The target was TrpR, YerC/YecD, from unclassified Candidatus Peregrinibacteria (possibly a single domain of the protein).

Target sequence: MDDASISQRFDYPNEQSKDLFNAILALESIEDCERFFRDLCTMQELKEMTERWEIAKMIWQGYPYRVITEKTGASSTTIARVAHWVTYGEGGYQKACKQHPQK

Starting nanobody (VHH), numbered sequentially along the chain: QVQLVETGGGLVQPGGSLRLSCTASGFSDGAGIRTWYRQAPGKQRELVAVILIPNDSTNYTDSVRGRFTISRDNTKNMVYLQMNSLKPEDTAVYYCNVIGYDSWGQGTQVTVSS

Structure prediction before any mutation:
Amino acid sequence: MDDASISQRFDYPNEQSKDLFNAILALESIEDCERFFRDLCTMQELKEMTERWEIAKMIWQGYPYRVITEKTGASSTTIARVAHWVTYGEGGYQKACKQHPQK
Amino acid sequence: QVQLVETGGGLVQPGGSLRLSCTASGFSDGAGIRTWYRQAPGKQRELVAVILIPNDSTNYTDSVRGRFTISRDNTKNMVYLQMNSLKPEDTAVYYCNVIGYDSWGQGTQVTVSS
């Protein structure tokens, strides 16, 4: 039962994603993160991740979609998808937003 | 015109209970994610609880899960937040809304202190 068809699916979470997250947890500074994620990601991937994070913070604080669009340039479809994950997702955005000190 | 009115706030001791009410008028069909947010002095507003209308799927932030319950009465166009086992950390102005909507009511003050 060792054929390649079993290994083609990406069942998240898995040992591969846990290994990556352990590497991320070992980073010790903003500079370490900047270097690691620049190596790991395309520039477009970095842009999209930072966009989604900004949207999530704004949904957490209750900003209207119009203001989020003005601030981020994101489409209404993107904003609505992030809002769904903030409200009904795995709780990752909520935990991160709660711990992120902003005025 | 959409209008949001929050009522039911007050002063209670730790461990006490309050029930907040939200009247939302002017929304077509009532579909959407109805929310409660709160804002403590000196802090930014944060999400507390949500209910998806019409199927009534609910969710909560971790700090209130098990203590707060969001519910609704469609016949009266009301959304409620039952708050039990209140803590001083729950002290805030509470606002109801619809996710992403561009206007807020005045909110209702909840103060939990001994």

All structures and binding outcomes below were computed, and none was measured experimentally.

## Round 1

Variant R34M/I99L was predicted to bind better than the starting design. Binder position 34, in CDR1, made no persistent target contact as either residue. In CDR3, L99 only grazed target I59, Y65, A83 and T87, as I99 had. The contacts did not explain the gain, and both edits were carried forward.

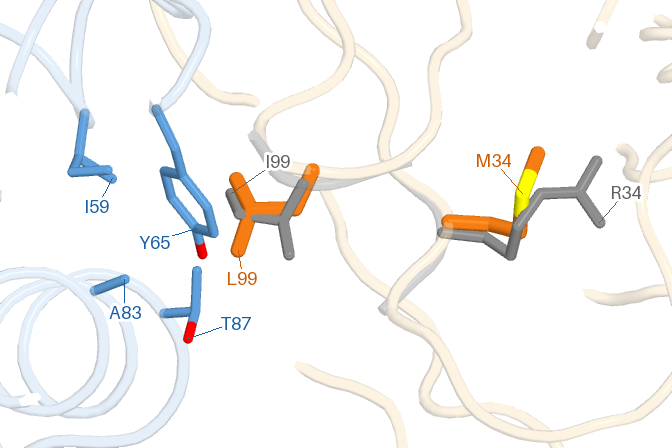
I99L and R34M with target I59, Y65, A83 and T87, showing old side chains in gray, new ones in orange and target residues in blue. Here and below, any dashes link polar atoms that lie close in one sampled model; only those that persist from model to model count as bonds in the text.

## Round 2

Under V50W and S57I, both in CDR2, the predicted interface became much weaker. Binder W50 kept valine's packing against target T87 and Y88, reached Q94 and hydrogen-bonded to the T87 backbone. I57 retained its backbone hydrogen bond to target Y88 and added packing there. These extra contacts did not account for the loss, though the bulky indole may have been hard to accommodate.

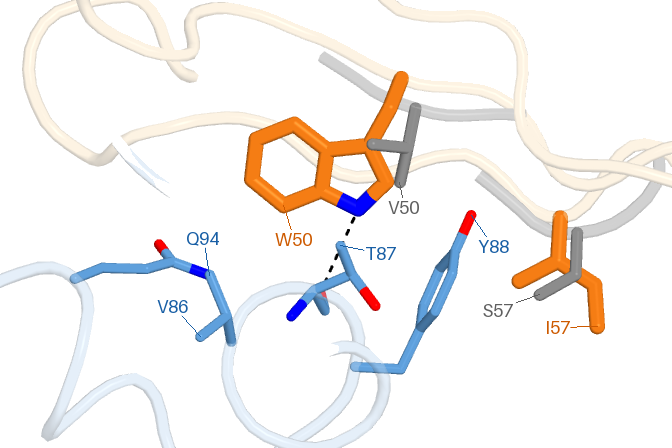
V50W and S57I with target V86, T87, Y88 and Q94.

## Round 3

When the binder took on D102E, the result was a large predicted loss of binding. In CDR3, D102 had rested against target P64 and formed a salt bridge with R66. Glutamate keeps the charge but is one methylene longer, and the variant could not be placed reliably. Charge alone was evidently insufficient in this background.

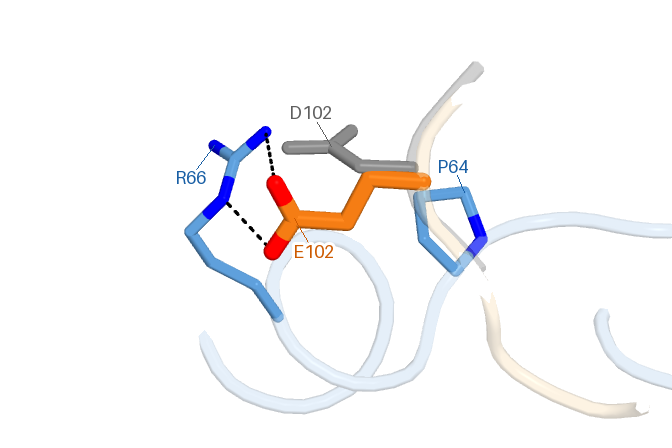
D102E with target P64 and R66.

## Round 4

With I33K and I51Y introduced, the computed verdict was severe impairment. Binder I33, in CDR1, had packed against target Y88, which I51 in CDR2 only brushed. No dependable pose emerged. A charge replacing a hydrophobic contact, or a large ring at position 51, could have been responsible.

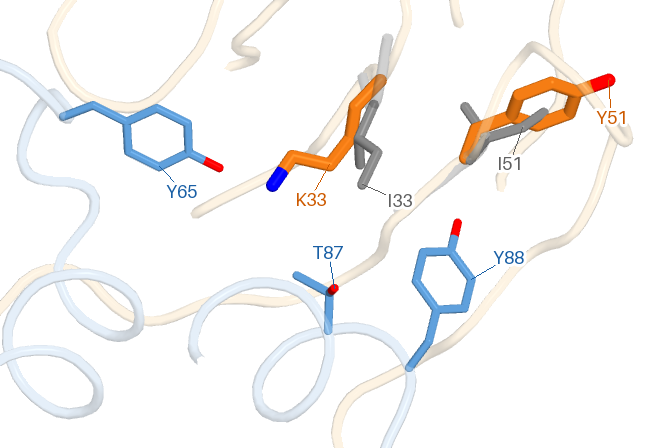
I33K and I51Y, overlaid on the earlier design's pose, with target Y65, T87 and Y88.

## Round 5

The combination I51M/L52M/L99V was scored as probably a far worse binder. Binder L52, in CDR2, had hydrogen-bonded through its backbone to target Y88, while I51 and L99 lay at the margins of contact. Although all three edits preserved hydrophobicity, the pose became uncertain, suggesting that shape mattered at one or more of these sites.

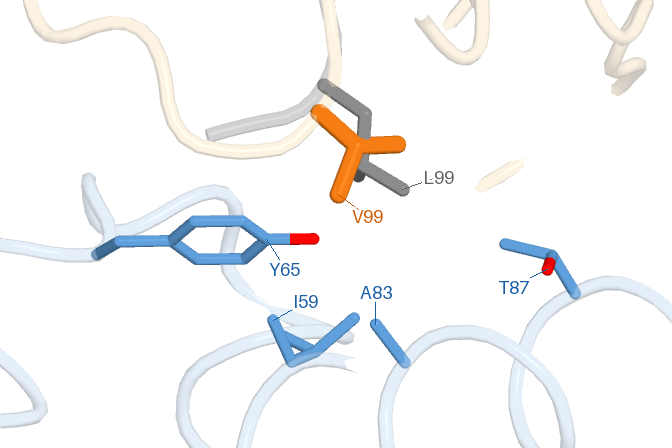
L99V with target I59, Y65, A83 and T87.

## Round 6

Variant V50A/L52F/G100T behaved in the model as a badly compromised binder, without a reliable pose. Alanine shortened the side chain that had packed against target T87 and Y88, and phenylalanine added bulk nearby. Binder G100, in CDR3, had made a main-chain hydrogen bond with the backbone of target Y65, a geometry that branched threonine might disfavor. The three effects could not be separated.

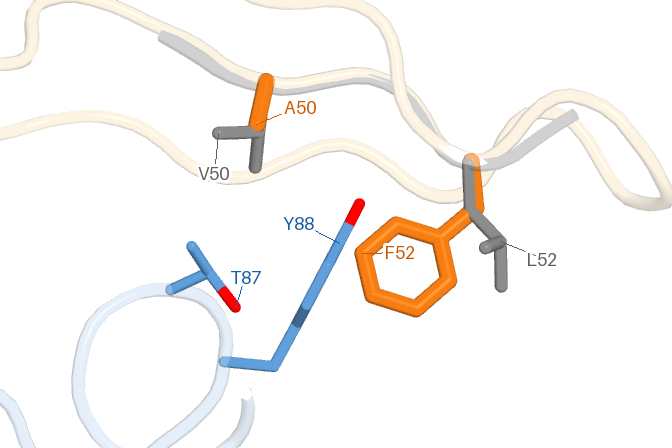
L52F and V50A, overlaid on the earlier design's pose, with target T87 and Y88.

## Round 7

Under S57N, the predicted interface became stronger. Binder N57 preserved serine's backbone hydrogen bond to target Y88, and framework residue R45 gained packing against target Q61. With the local contact unchanged, the benefit may have come from a subtle adjustment of CDR2 or of the overall fit. S57N joined the running best.

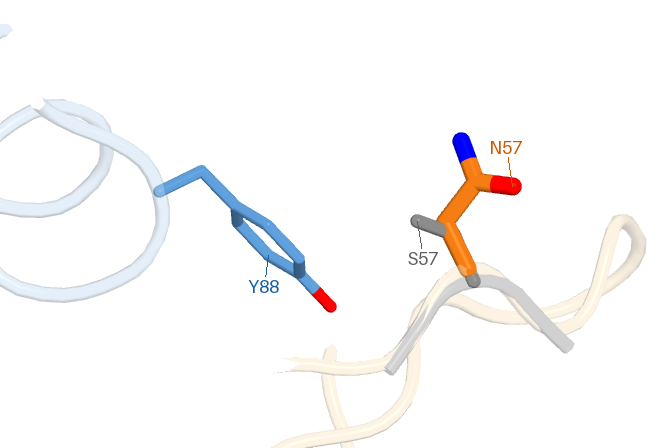
S57N with target Y88.

## Round 8

Adopting N57W, G100M and D102E brought a steep fall in predicted binding. The original binder residues had bonded to target Y88, Y65 and R66, respectively, and the variant had no trustworthy pose. Since D102E had been damaging alone in round 3, the two larger side chains could not be judged individually.

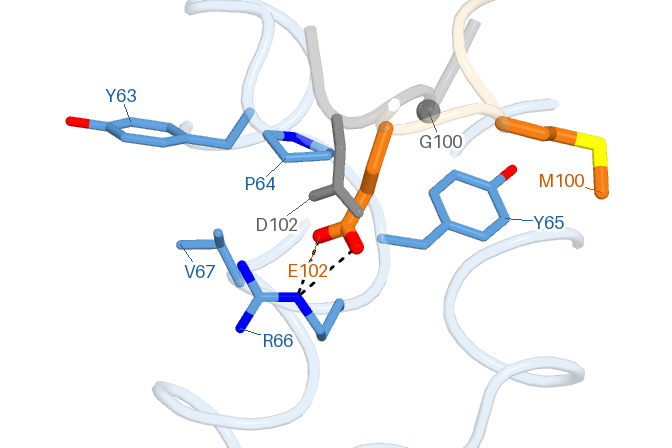
G100M and D102E with target Y63, P64, Y65, R66 and V67.

## Round 9

With I33L and L99S in place, the prediction was marked impairment. In the running best, binder I33 packed against target Y88, and L99 now lay against T87. The variant's placement was uncertain. Serine would remove most of the nonpolar surface facing T87, but the reshaped side chain at position 33 was an equally possible cause.

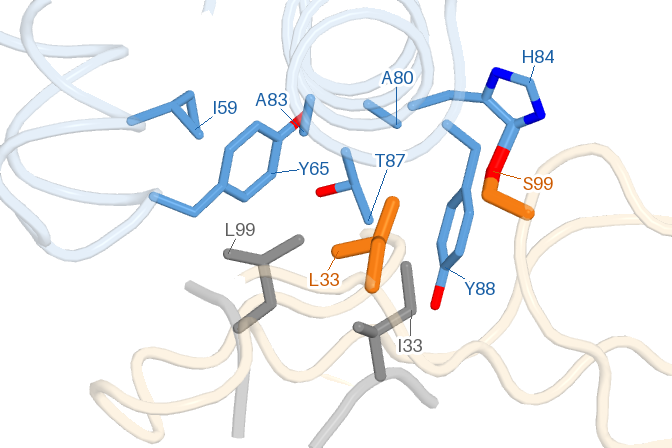
I33L and L99S with target residues including Y65, A83, T87 and Y88.

## Round 10

The pair L52I/D102G was rated as probably much worse at binding, and no convincing pose was found. Glycine removed the carboxylate that had paired with target R66, along with the side chain facing P64. Isoleucine added branching next to the binder backbone that bonded to target Y88. Loss of the salt bridge was a plausible but untested explanation.

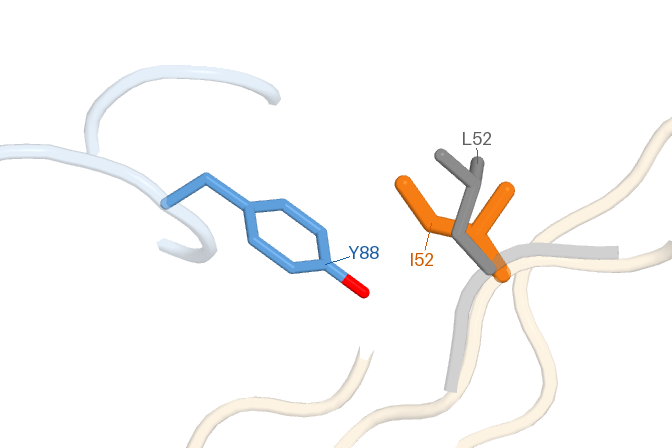
L52I with target Y88.

## Round 11

Variant Y101L/D102F was modelled as a greatly weakened binder. In CDR3, Y101 had only skimmed target P64, whereas D102 had engaged both P64 and R66. The variant lacked a dependable pose. Phenylalanine cannot form a salt bridge, again suggesting a need for an acid opposite R66, although Y101L may have contributed.

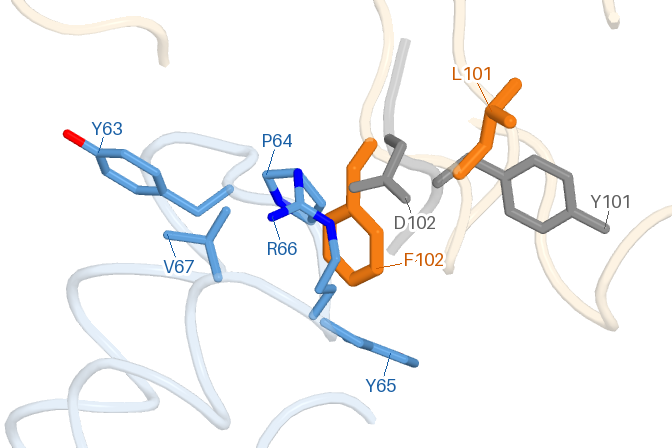
D102F and Y101L, overlaid on the earlier design's pose, with target Y63 through V67.

## Round 12

Under I51L and N57E, the computed interface became far weaker. The binder shifted, and neither new residue kept a stable target contact. Position 57 lost its backbone hydrogen bond to target Y88, position 51 lost its slight touch there, and binder R45 no longer packed against target Q61. Either edit might have disturbed how CDR2 was presented.

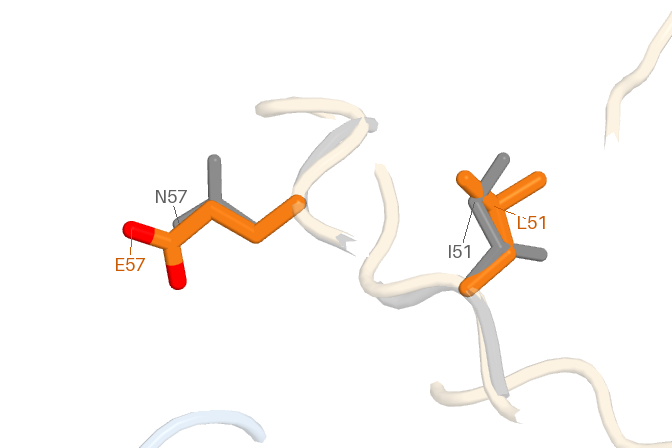
N57E and I51L, with the old binder overlaid on the new pose and no target residue near enough to be drawn.

## Round 13

When the binder took on I33L alone, predicted binding dropped sharply. The packing of I33 against target Y88 gave way to an unresolved pose. Because leucine and isoleucine are isomers, position 33 appeared to depend on shape as well as hydrophobicity. This edit could by itself have accounted for round 9.

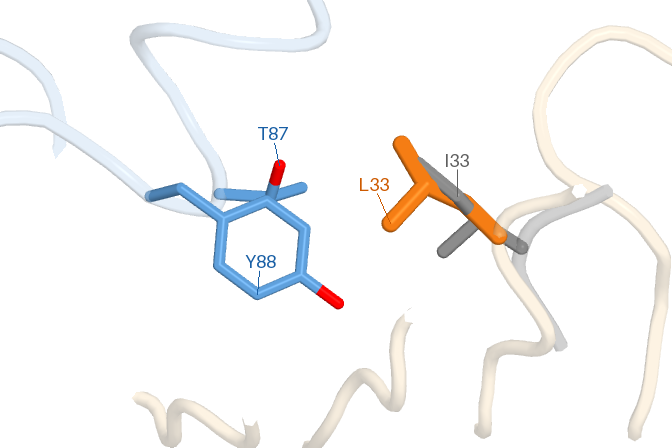
I33L with target T87 and Y88.

## Round 14

With L52N, N55D and D102E introduced, the computed verdict was improvement. Binder N52 kept the backbone hydrogen bond to target Y88 and, along with N57, now packed against that residue. Position 55, also in CDR2, remained without lasting contact. E102 retained the salt bridge to target R66 and packed against it instead of P64. In the framework, Q44 gained packing on target Q102, while R45 lost its packing on target Q61.

Given round 3, glutamate's acceptability at position 102 appeared to depend on the surrounding sequence, perhaps on a closer CDR2 fit around Y88. No edit could be credited separately, and all three were carried forward.

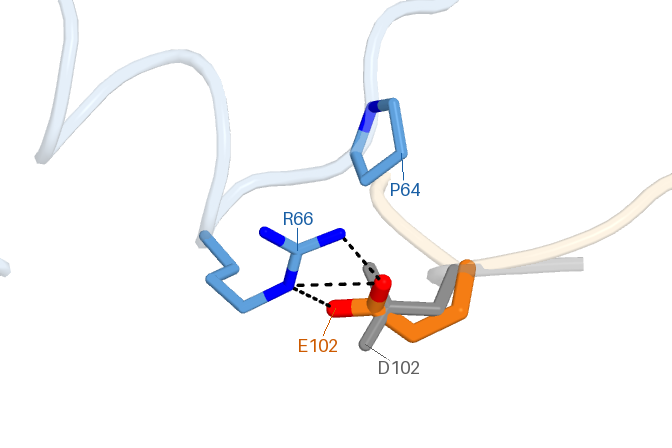
D102E with target P64 and R66.

## Round 15

The combination A31G/N57E/L99I was assessed as probably a much poorer binder, with no secure pose. Binder A31, in CDR1, had made no regular contact, but N57 had engaged target Y88 and L99 had packed against T87. N57E had now featured in two large losses, making a charge there suspect, though it was never tested alone.

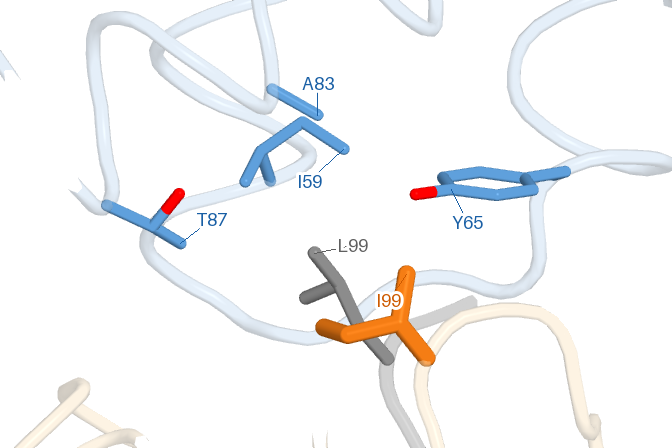
L99I, overlaid on the earlier design's pose, with target I59, Y65, A83 and T87.

## Round 16

Variant E102W behaved as a severely compromised binder in the prediction. The glutamate that had packed against and paired with target R66 became a large, neutral indole, and the pose was no longer reliable. This single edit supported a preference for an acid here, although lost charge and added bulk could not be distinguished.

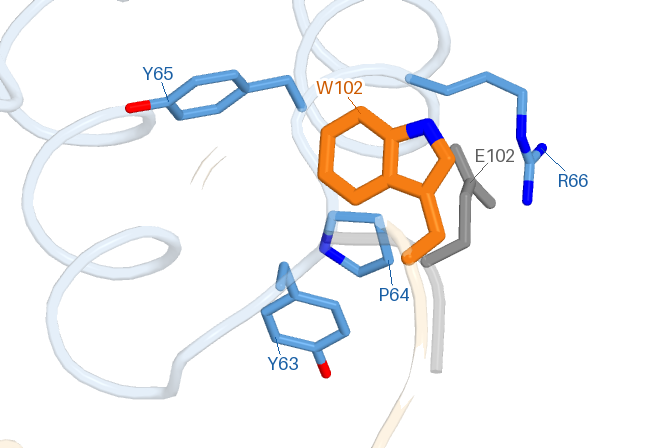
E102W, overlaid on the earlier design's pose, with target Y63, P64, Y65 and R66.

## Round 17

Under N59D, G100D and Y101W, the modelled interface became much weaker, and the pose was uncertain. Binder N59, in CDR2, had hydrogen-bonded to the backbone of target T87 and packed against Y88. Aspartate lacks the amide donor that probably made that bond. The CDR3 edits could also have disrupted the backbone pairing of binder G100 with target Y65.

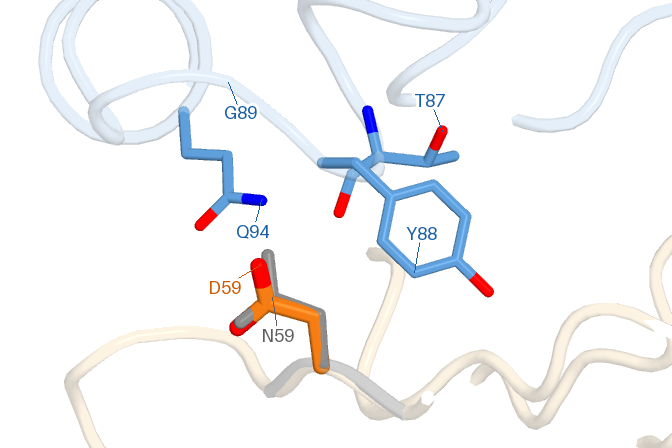
N59D, overlaid on the earlier design's pose, with target T87, Y88, G89 and Q94.

## Round 18

When the binder took on I51V, predicted binding was essentially unchanged. Like isoleucine, valine made only glancing contact with target Y88, so the missing methyl group probably contributed little. The running best was retained.

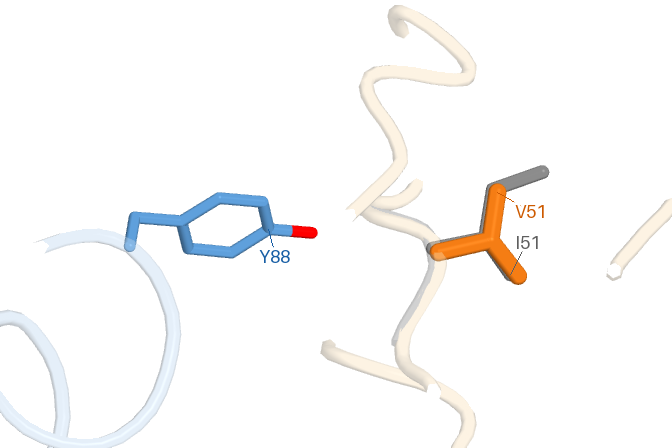
I51V with target Y88.

## Final design and target preferences

The best design came from round 14. It carried R34M, L52N, N55D, S57N, I99L and D102E, had a confidently modelled interface, and was predicted to bind far better than the start.

Final sequence: QVQLVETGGGLVQPGGSLRLSCTASGFSDGAGIMTWYRQAPGKQRELVAVINIPDDNTNYTDSVRGRFTISRDNTKNMVYLQMNSLKPEDTAVYYCNVLGYESWGQGTQVTVSS

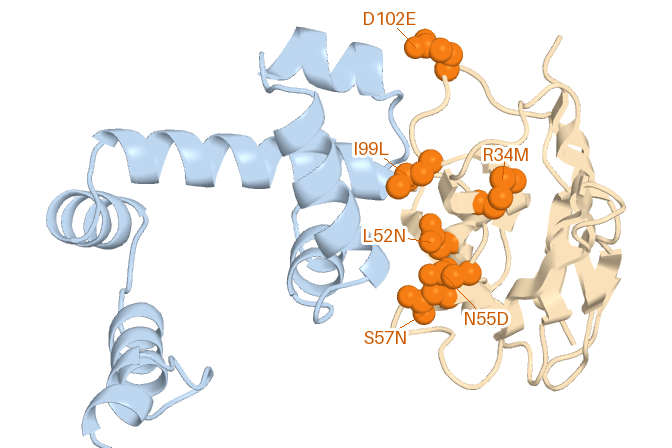
The final complex, with the target in pale blue, the binder in pale orange and side chains that differ from the start as orange spheres.

The predictions favored a close fit around the helical target residues T87 and Y88. Binder I33, V50 and L99 supplied aliphatic packing, while asparagines at 52, 57 and 59 lay against Y88 and hydrogen-bonded through their backbones or side chain. Only I33 and N57 among these were supported by single edits. At target Y65 and R66, the favored arrangement was binder G100 for backbone pairing and an acid at 102, whose acceptable length depended on context.

The binder framework, which was never edited in these contacts, covered target I59 through G62 using Y37, Q44, L47, T61 and W104. Binder E46 packed against target W60 and formed a salt bridge with K98, despite the like charge of binder R38 nearby.

The predictions argued against reshaping I33 or replacing the acid at 102 with a neutral residue. On the weaker evidence of combined edits, they also disfavored large aromatics at 50 through 52, acids at 57 or 59, and any side chain at 100.